# Editing a minibinder against a clostridial HEPN domain protein

The starting design was a helical minibinder of 94 residues, set against a HEPN domain-containing protein from Clostridia. All structures and binding outcomes here were computed, and none was measured experimentally.

Target sequence: MVKRDMFYFADIDEKFIYNTKNIEGLEDGVLVHCQQCIEKNLKGIITKKYGVVNREHNLVKLLETLYLSDFPKLKEYKGLCRELKDFYFSRRYASDDYEILDHNEYEEYLERFFELLNELKEIRKSMELPQ

Starting design: GPAERLGRRLRALGREIIRELDGKDRDERLDILQSYMRQLKEPNARRLVVALIMAVLAKPDATPAQLTAVVREQTRYSMARLRAARAAASGESS

Computed backbone of the complex, before any changes:
């Protein structure tokens, strides 16, 4: 039976990304799904590992929670999380400051996203091991 | 009972930490909390410190009263978890 928890919905975001990442014109939408995927993974890890009351939605603060506690390797992804958070806001409000990503920038963000996602998946696996 | 003893320990730990954070800036507070994460092994103590990390990240100048509210909320959650775990163990043996 598949539990419909935060990880379930994060994995749906990942499937969307895999199926759309190479489609011209969808780059901004793909990055929004990257933000959503990371947010759901971070929230799921925090809730499952620590059982804390979590009202935080800021991607950077969620990441900081983990690297200040048990996962110091995640510190290198602070910049990526800041960029994904800013893309999410920029796209939502379509401000005059909206900048179209060039292809190389998009590819770099996508590559860094998959690196972070792999780290988060390793953390998820570590929480499934018997003690 | 065991939950009440846990609650007293967590509140005492919380008061000690909050006193240490008082008058400190954001980075000092986070350094202190990270130090507690390195020292503490007991899971409920670690959960309390993570809750305080999250509170400081959300409001770096949080007052002792605001941080005390965080400690109380997390302590109630930890006590409820312990009570539920003990009830499940007793129900299984009945």
């Amino acid at each position: 039976m598949v539990k419909r928890d935060m990880f379930y919905f994060a994995d749906i975001d990942e499937k969307f990304i895999y199926n759309t990442k190479n489609i011209e014109g969808l780059e901004d939408g793909v990055l929004v799904h990257c933000q959503q995927c990371i947010e759901k993974n971070l929230k799921g890890i925090i809730t499952k590992k620590y059982g804390v009351v979590n009202r935080e939605h800021n991607l950077v603060k969620l990441l900081e929670t983990l690297y200040l506690s048990d996962f110091p390797k995640l510190k290198e992804y602070k910049g990526l999380c800041r960029e994904l958070k800013d893309f999410y806001f920029s796209r939502r409000y379509a401000s005059d400051d909206y900048e179209i990503l060039d292809h190389n920038e998009y590819e770099e963000y996508l590559e860094r996203f998959f690196e972070l996602l792999n780290e988060l998946k390793e953390i998820r696996k570590s929480m499934e091991l018997p003690q | 009972g065991p939950a009440e003893r846990l609650g007293r320990r967590l509140r005492a730990l919380g008061r000690e930490i909050i006193r240490e954070l008082d008058g400190k800036d954001r980075d000092e507070r986070l350094d202190i909390l990270q130090s507690y994460m390195r020292q503490l092994k007991e899971p409920n103590a670690r959960r309390l410190v993570v809750a305080l990390i999250m509170a400081v990240l959300a409001k770096p100048d949080a007052t002792p009263a605001q941080l005390t509210a965080v400690v109380r909320e997390q302590t109630r959650y930890s006590m409820a978890r312990l009570r539920a775990a003990r009830a499940a163990a007793s129900g299984e043996s009945s």

The binder's helix 3 ran through the middle of the site. Its I53, M54 and L57 covered a patch around target T65 and L68, its R47 and V50 met target Y50, and its R46 paired with target D70. On helix 2, L30, Q34 and M37 lay along target L68 and S69, while R26 formed a salt bridge with target E64. On helix 4, E73, Q74 and Y77 faced the target loop from G51 to R55.

Each variant was made from the current lead, the best design up to that point, and compared with it. Edits were carried forward only where stated.

## 1. L57->Y and Y77->L

For the variant with L57->Y and Y77->L, predicted affinity fell sharply. Binder L57 had nestled among target K61, E64, T65 and L68, and binder Y77 had covered target G51. The variant could not be placed reliably on the target, so its contacts were unknown. Tyrosine may have been too bulky at 57, but either edit could have been responsible.

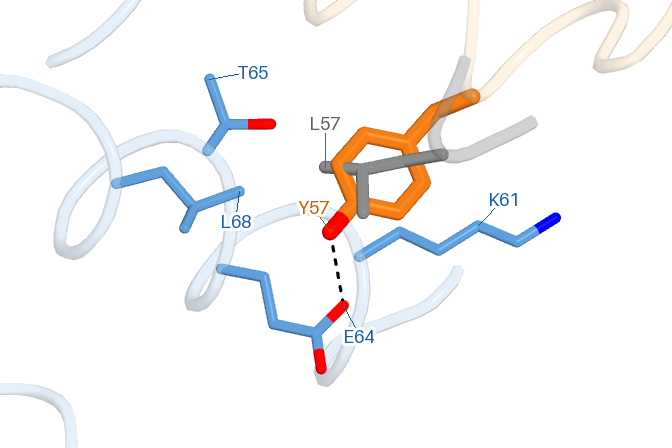
L57->Y beside target K61, E64, T65 and L68, with the old side chain gray, the new one orange and target residues blue. Here and below, any dashes link polar atoms that lie close in one sampled model; a bond that most other predictions lack is treated as absent in the text.

## 2. L57->F and A58->E

L57->F with A58->E left the binder's modelled hold much looser. The phenylalanine kept target K61 and E64 but lost T65 and L68, and binder L30 and I53 also came away from target L68. Binder A58 had grazed target E56 and K61, whereas the glutamate found no lasting partner. The ring may have wedged the helices apart, though repulsion from target E56 could also have contributed.

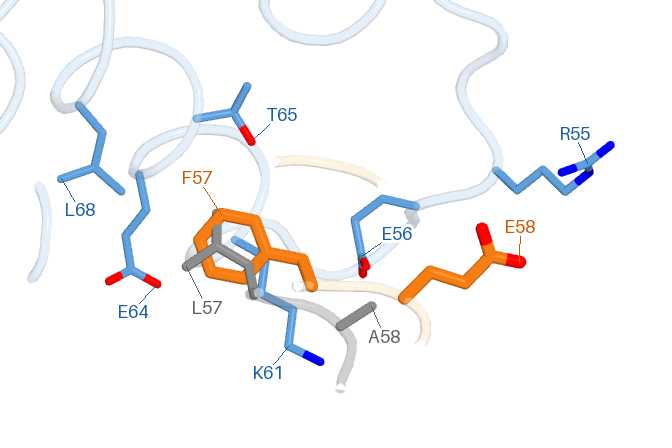
L57->F and A58->E with target E56, K61, E64, T65 and L68.

## 3. R46->Q

Weaker binding was computed for R46->Q. The arginine on helix 3 had formed a salt bridge with target D70, and the shorter, neutral glutamine made no persistent contact. The charge pair therefore seemed to contribute to the interface.

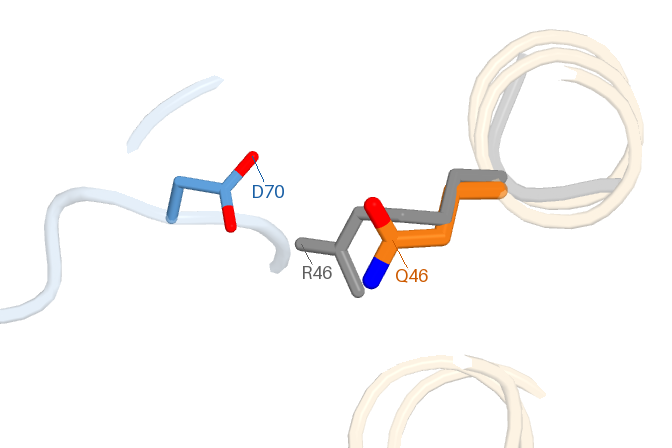
R46->Q beside target D70.

## 4. M54->I

The binder was modified through M54->I, and its predicted affinity held steady. The methionine had reached target I46, N54 and T65, while isoleucine rested on target V52 and T65. This spot between the target's loop and helices apparently accepted more than one hydrophobic shape.

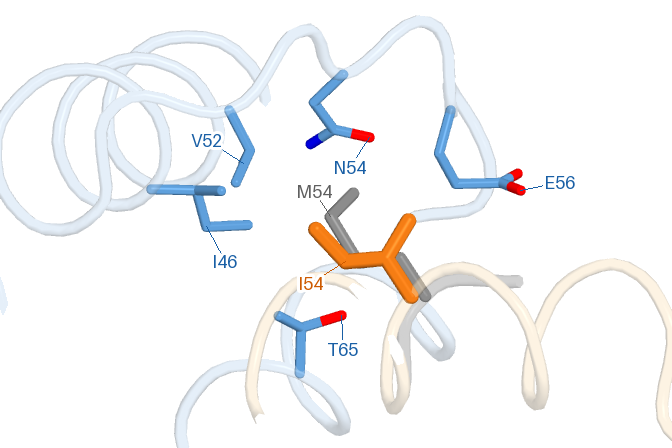
M54->I among target I46, V52, N54 and T65.

## 5. M37->Q

The M37->Q variant's affinity was expected to sink below that of the current lead. Both side chains lay against target S69, and binder Q74 even gained a hydrogen bond to the backbone of target G51. The contacts did not explain the loss, although partly burying a polar amide may have carried a cost.

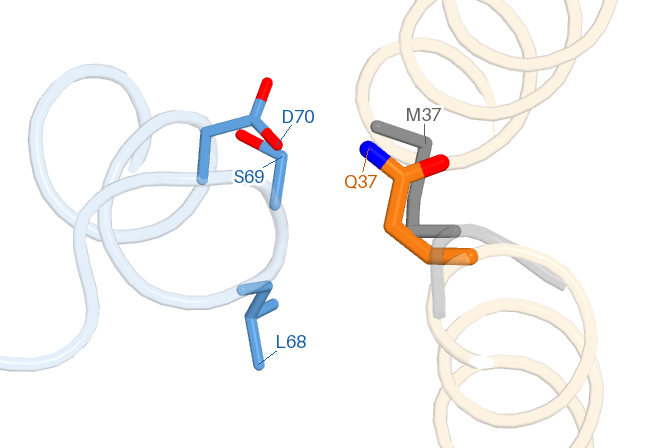
M37->Q near target L68, S69 and D70.

## 6. M54->E

Our model estimated that M54->E diminished binding. Glutamate made a hydrogen bond to target N54 but gave up the methionine's packing against target I46, N54 and T65. A carboxylate is costly to remove from water, and the new bond probably did not repay that cost. Read alongside the tolerated isoleucine, this suggested a need for a nonpolar side chain.

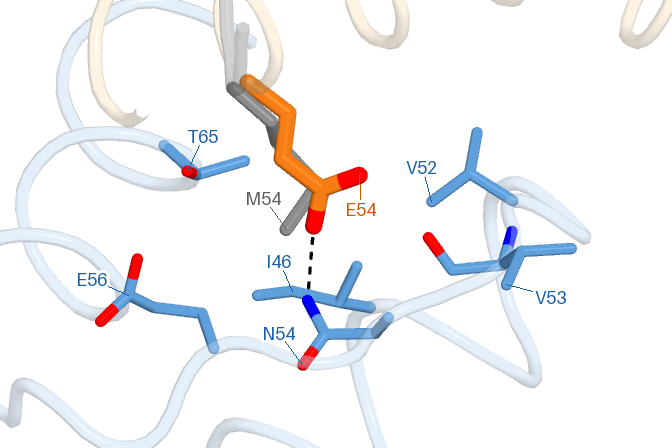
M54->E among target I46, V52, N54 and T65.

## 7. Q74->H

For the Q74->H variant, predicted affinity stayed about level. The glutamine on helix 4 had leaned on target V52, whereas histidine only brushed target Y50 and V52. That packing evidently added little.

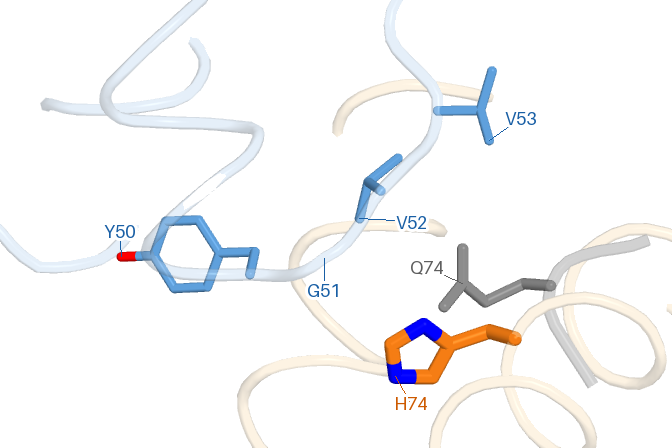
Q74->H facing target Y50, G51, V52 and V53.

## 8. L30->W

L30->W loosened the binder's computed hold on the target. Tryptophan met target L68 as leucine had, but the salt bridge from binder R26 to target E64 disappeared. The large indole, a helical turn from R26, may have disturbed that pairing.

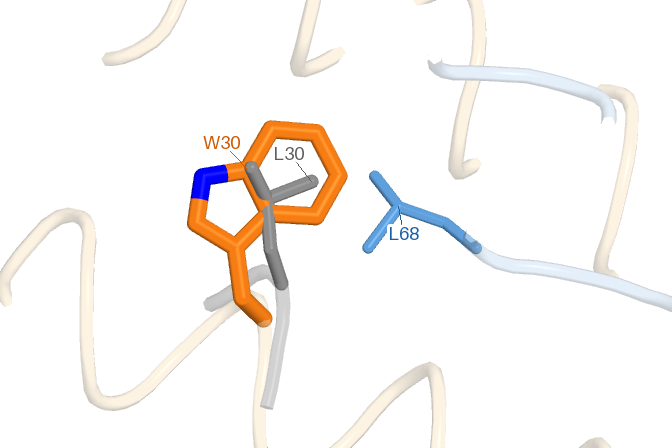
L30->W beside target L68.

## 9. L57->T

The calculation for L57->T gave weaker binding. Threonine retained target E64 but no longer reached target K61, T65 or L68. As a lone edit, this showed that position 57 mattered in its own right. A short, polar side chain probably could not span the nonpolar surface that leucine had covered along the target helix.

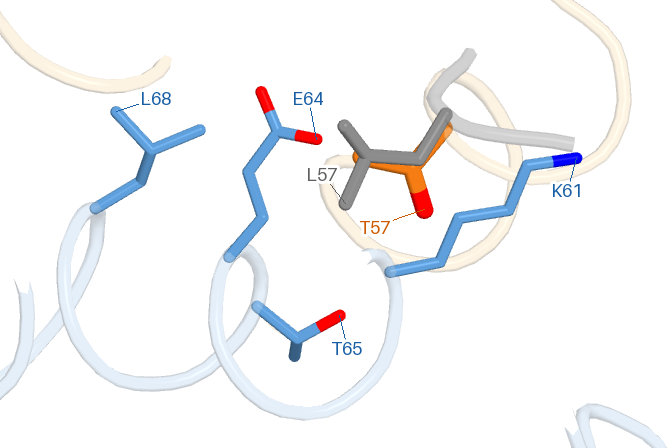
L57->T with target K61, E64, T65 and L68.

## 10. R5->E and E42->D

With the edits R5->E and E42->D, the binder's predicted affinity rose. Position 5 lay on helix 1 and position 42 in a loop, and neither was in sustained contact with the target before or after. The contacts thus offered no explanation. A more negative net charge or an effect on the binder's fold was possible, and neither edit could be credited alone. Both were carried forward in the new lead.

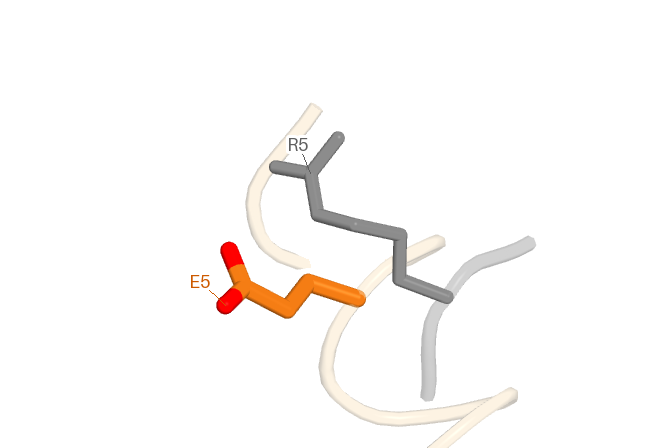
R5->E, with no target residue near enough to be drawn.

## 11. A51->G

The A51->G variant's affinity was expected to rise far above that of the current lead. Alanine and glycine alike only skimmed target V52, and binder M54 lost its contact with target I46, so the contacts did not account for the gain. Glycine usually destabilizes a helix, but removing the methyl group may have let helix 3 settle more comfortably against the target loop. This variant became the current lead, retaining R5->E and E42->D.

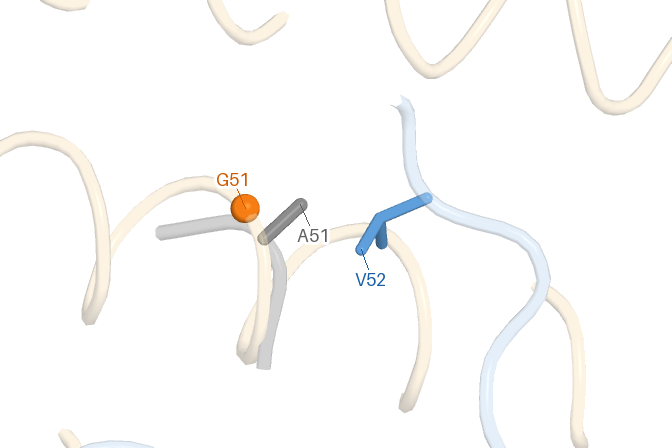
A51->G beside target V52.

## 12. M37->Q

Our model estimated that M37->Q, now made on the updated lead, greatly diminished binding. Glutamine again preserved the contact with target S69, and binder Q74 picked up packing against target V52. Nothing in these contacts explained the drop, but a loss in both backgrounds suggested that methionine's nonpolar character mattered here.

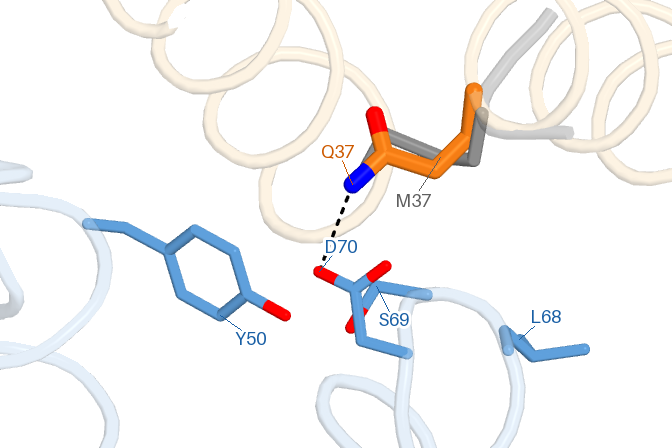
M37->Q near target Y50, L68, S69 and D70.

## 13. I53->V and M54->L

For the variant with I53->V and M54->L, modelled affinity was essentially unchanged. Binder position 53 switched from target L68 to T65, and leucine at 54 kept the methionine's contacts with target V52, N54 and T65. Binder R26 also came near the similarly charged target K78. Taken together, these conservative hydrophobic replacements seemed to preserve the central packing.

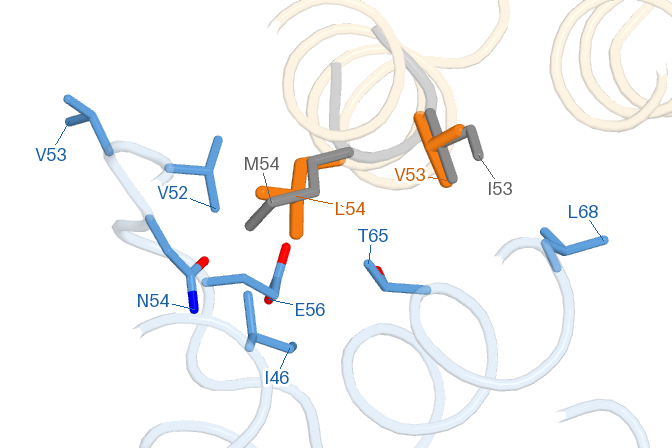
I53->V and M54->L with target V52, N54, T65 and L68.

## 14. Y77->N

Y77->N left the predicted hold far looser. Tyrosine had lain against target G51, whereas asparagine made only glancing contact with target G51 and V53. Binder L57 also lost target L68, although binder M54 regained target I46. Glycine leaves the backbone exposed, and a broad ring probably covered that part of the target loop better than a small amide could.

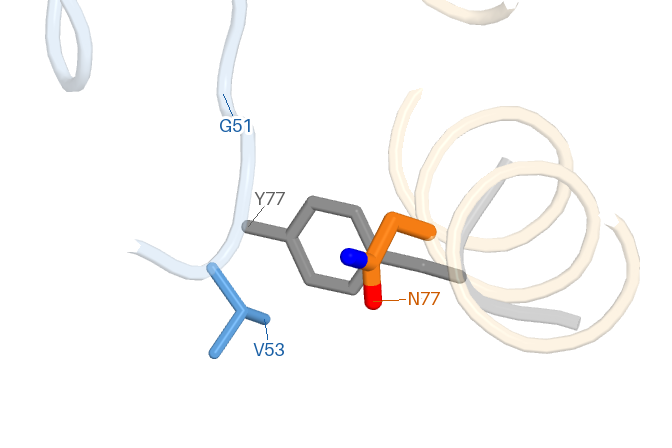
Y77->N beside target G51 and V53.

## 15. L30->H

Binding was computed to be about the same with L30->H. Histidine took over leucine's contact with target L68, and binder I53 added one with target S69. Unlike tryptophan in the earlier background, the smaller ring spared the salt bridge of binder R26, suggesting that size mattered more than polarity at position 30.

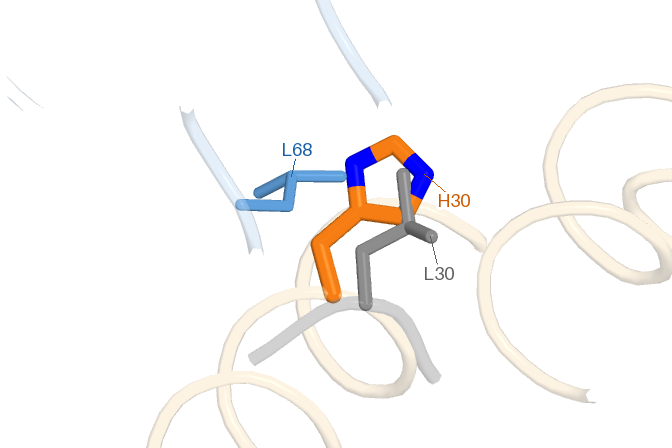
L30->H beside target L68.

## 16. A58->R and Y77->L

The binder received A58->R and Y77->L, and its predicted affinity fell. Arginine formed a salt bridge with target E56, which alanine had scarcely reached, but leucine barely met target G51 where tyrosine had packed. Binder L57 lost target L68, and binder E73 lost its salt bridge with target R55. Removing the ring may have outweighed the new charge pair, though the edits were not tested separately.

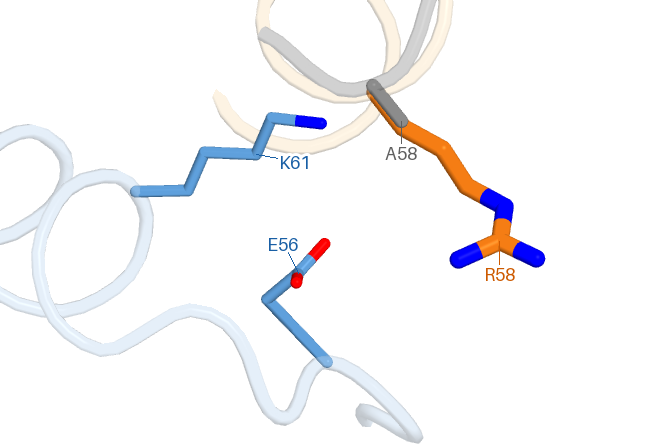
A58->R near target E56 and K61.

## 17. I53->F and L57->F

With I53->F and L57->F, affinity was expected to sink far below that of the current lead. Binder position 53 stayed on target L68, while position 57 kept target E64 and T65 but exchanged L68 for K61. Binder M54 lost target T65. Rings a turn apart probably crowded the centre of the interface.

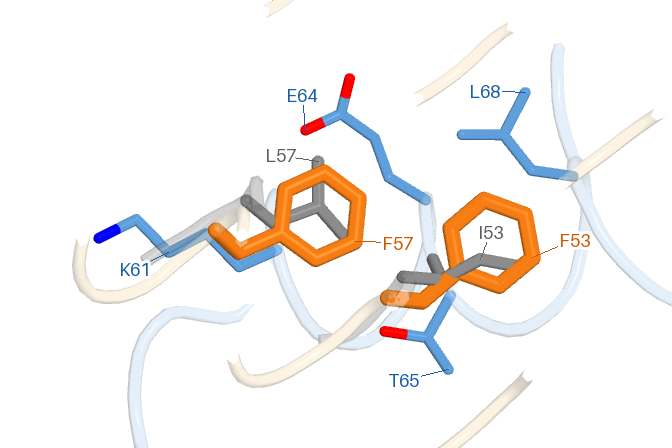
I53->F and L57->F with target K61, E64, T65 and L68.

## 18. L57->F and Y77->F

Our model estimated that L57->F with Y77->F strongly diminished binding. Binder F77 still covered target G51. Binder F57 lost target T65, kept E64 and L68, and gained packing and a backbone hydrogen bond with target K61. Binder I53 and M54 also gained target T65 and I46, respectively, so the contacts gave no clear reason for the loss. Suspicion fell on the ring at 57, given the earlier variants, but the missing hydroxyl at 77 could not be excluded.

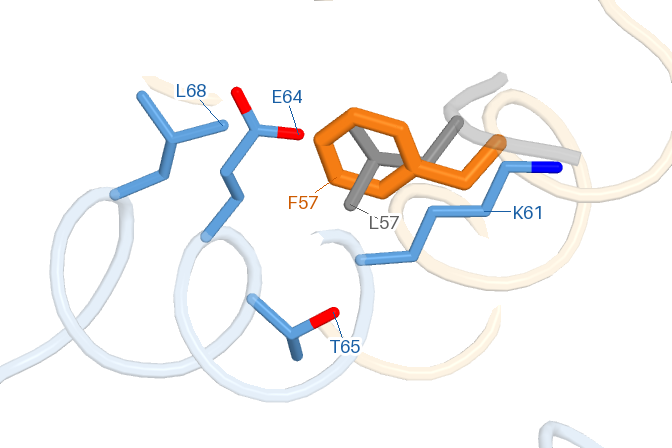
L57->F with target K61, E64, T65 and L68.

## The final design

The best design was variant 11, carrying R5->E, E42->D and A51->G. It was predicted to bind far better than the starting design, and its interface was modelled with confidence.

Final sequence: GPAEELGRRLRALGREIIRELDGKDRDERLDILQSYMRQLKDPNARRLVVGLIMAVLAKPDATPAQLTAVVREQTRYSMARLRAARAAASGESS

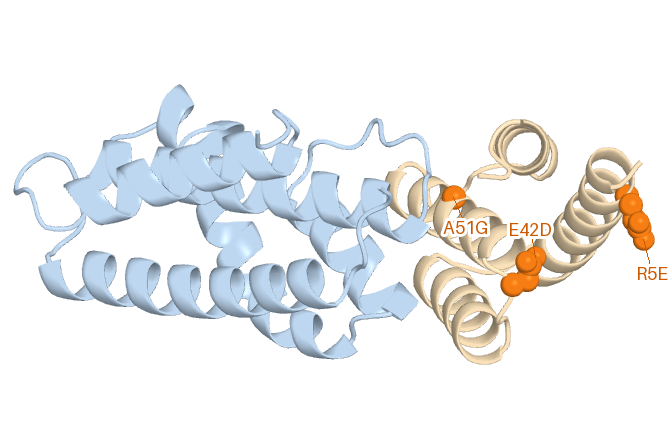
The final complex, with the target pale blue, the binder pale orange and side chains that differ from the start as orange spheres.

## What this target wants from a binder

The predictions favored a compact hydrophobic centre on helix 3, facing target T65 and L68. Leucine was the best residue tried at binder position 57. Position 54 accepted methionine or isoleucine, and also leucine when paired with valine at 53. Glycine was strongly preferred to alanine at binder position 51, and R5->E with E42->D helped from outside the interface, in each case for reasons the contacts did not reveal.

Around that centre, the predictions favored methionine at 37 against target S69, arginine at 46 for target D70, and tyrosine at 77 over target G51. The salt bridges from binder R26 to target E64 and from binder E73 to target R55 looked worth keeping, though neither residue was edited. Binder positions 30 and 74 both tolerated histidine.

The edits to avoid were those that put glutamate at binder position 54, threonine at 57, glutamine at 37 or 46, tryptophan at 30 or asparagine at 77. Aromatic rings at 57 and leucine at 77 were tried only alongside other edits, but every variant containing them was predicted to bind more weakly.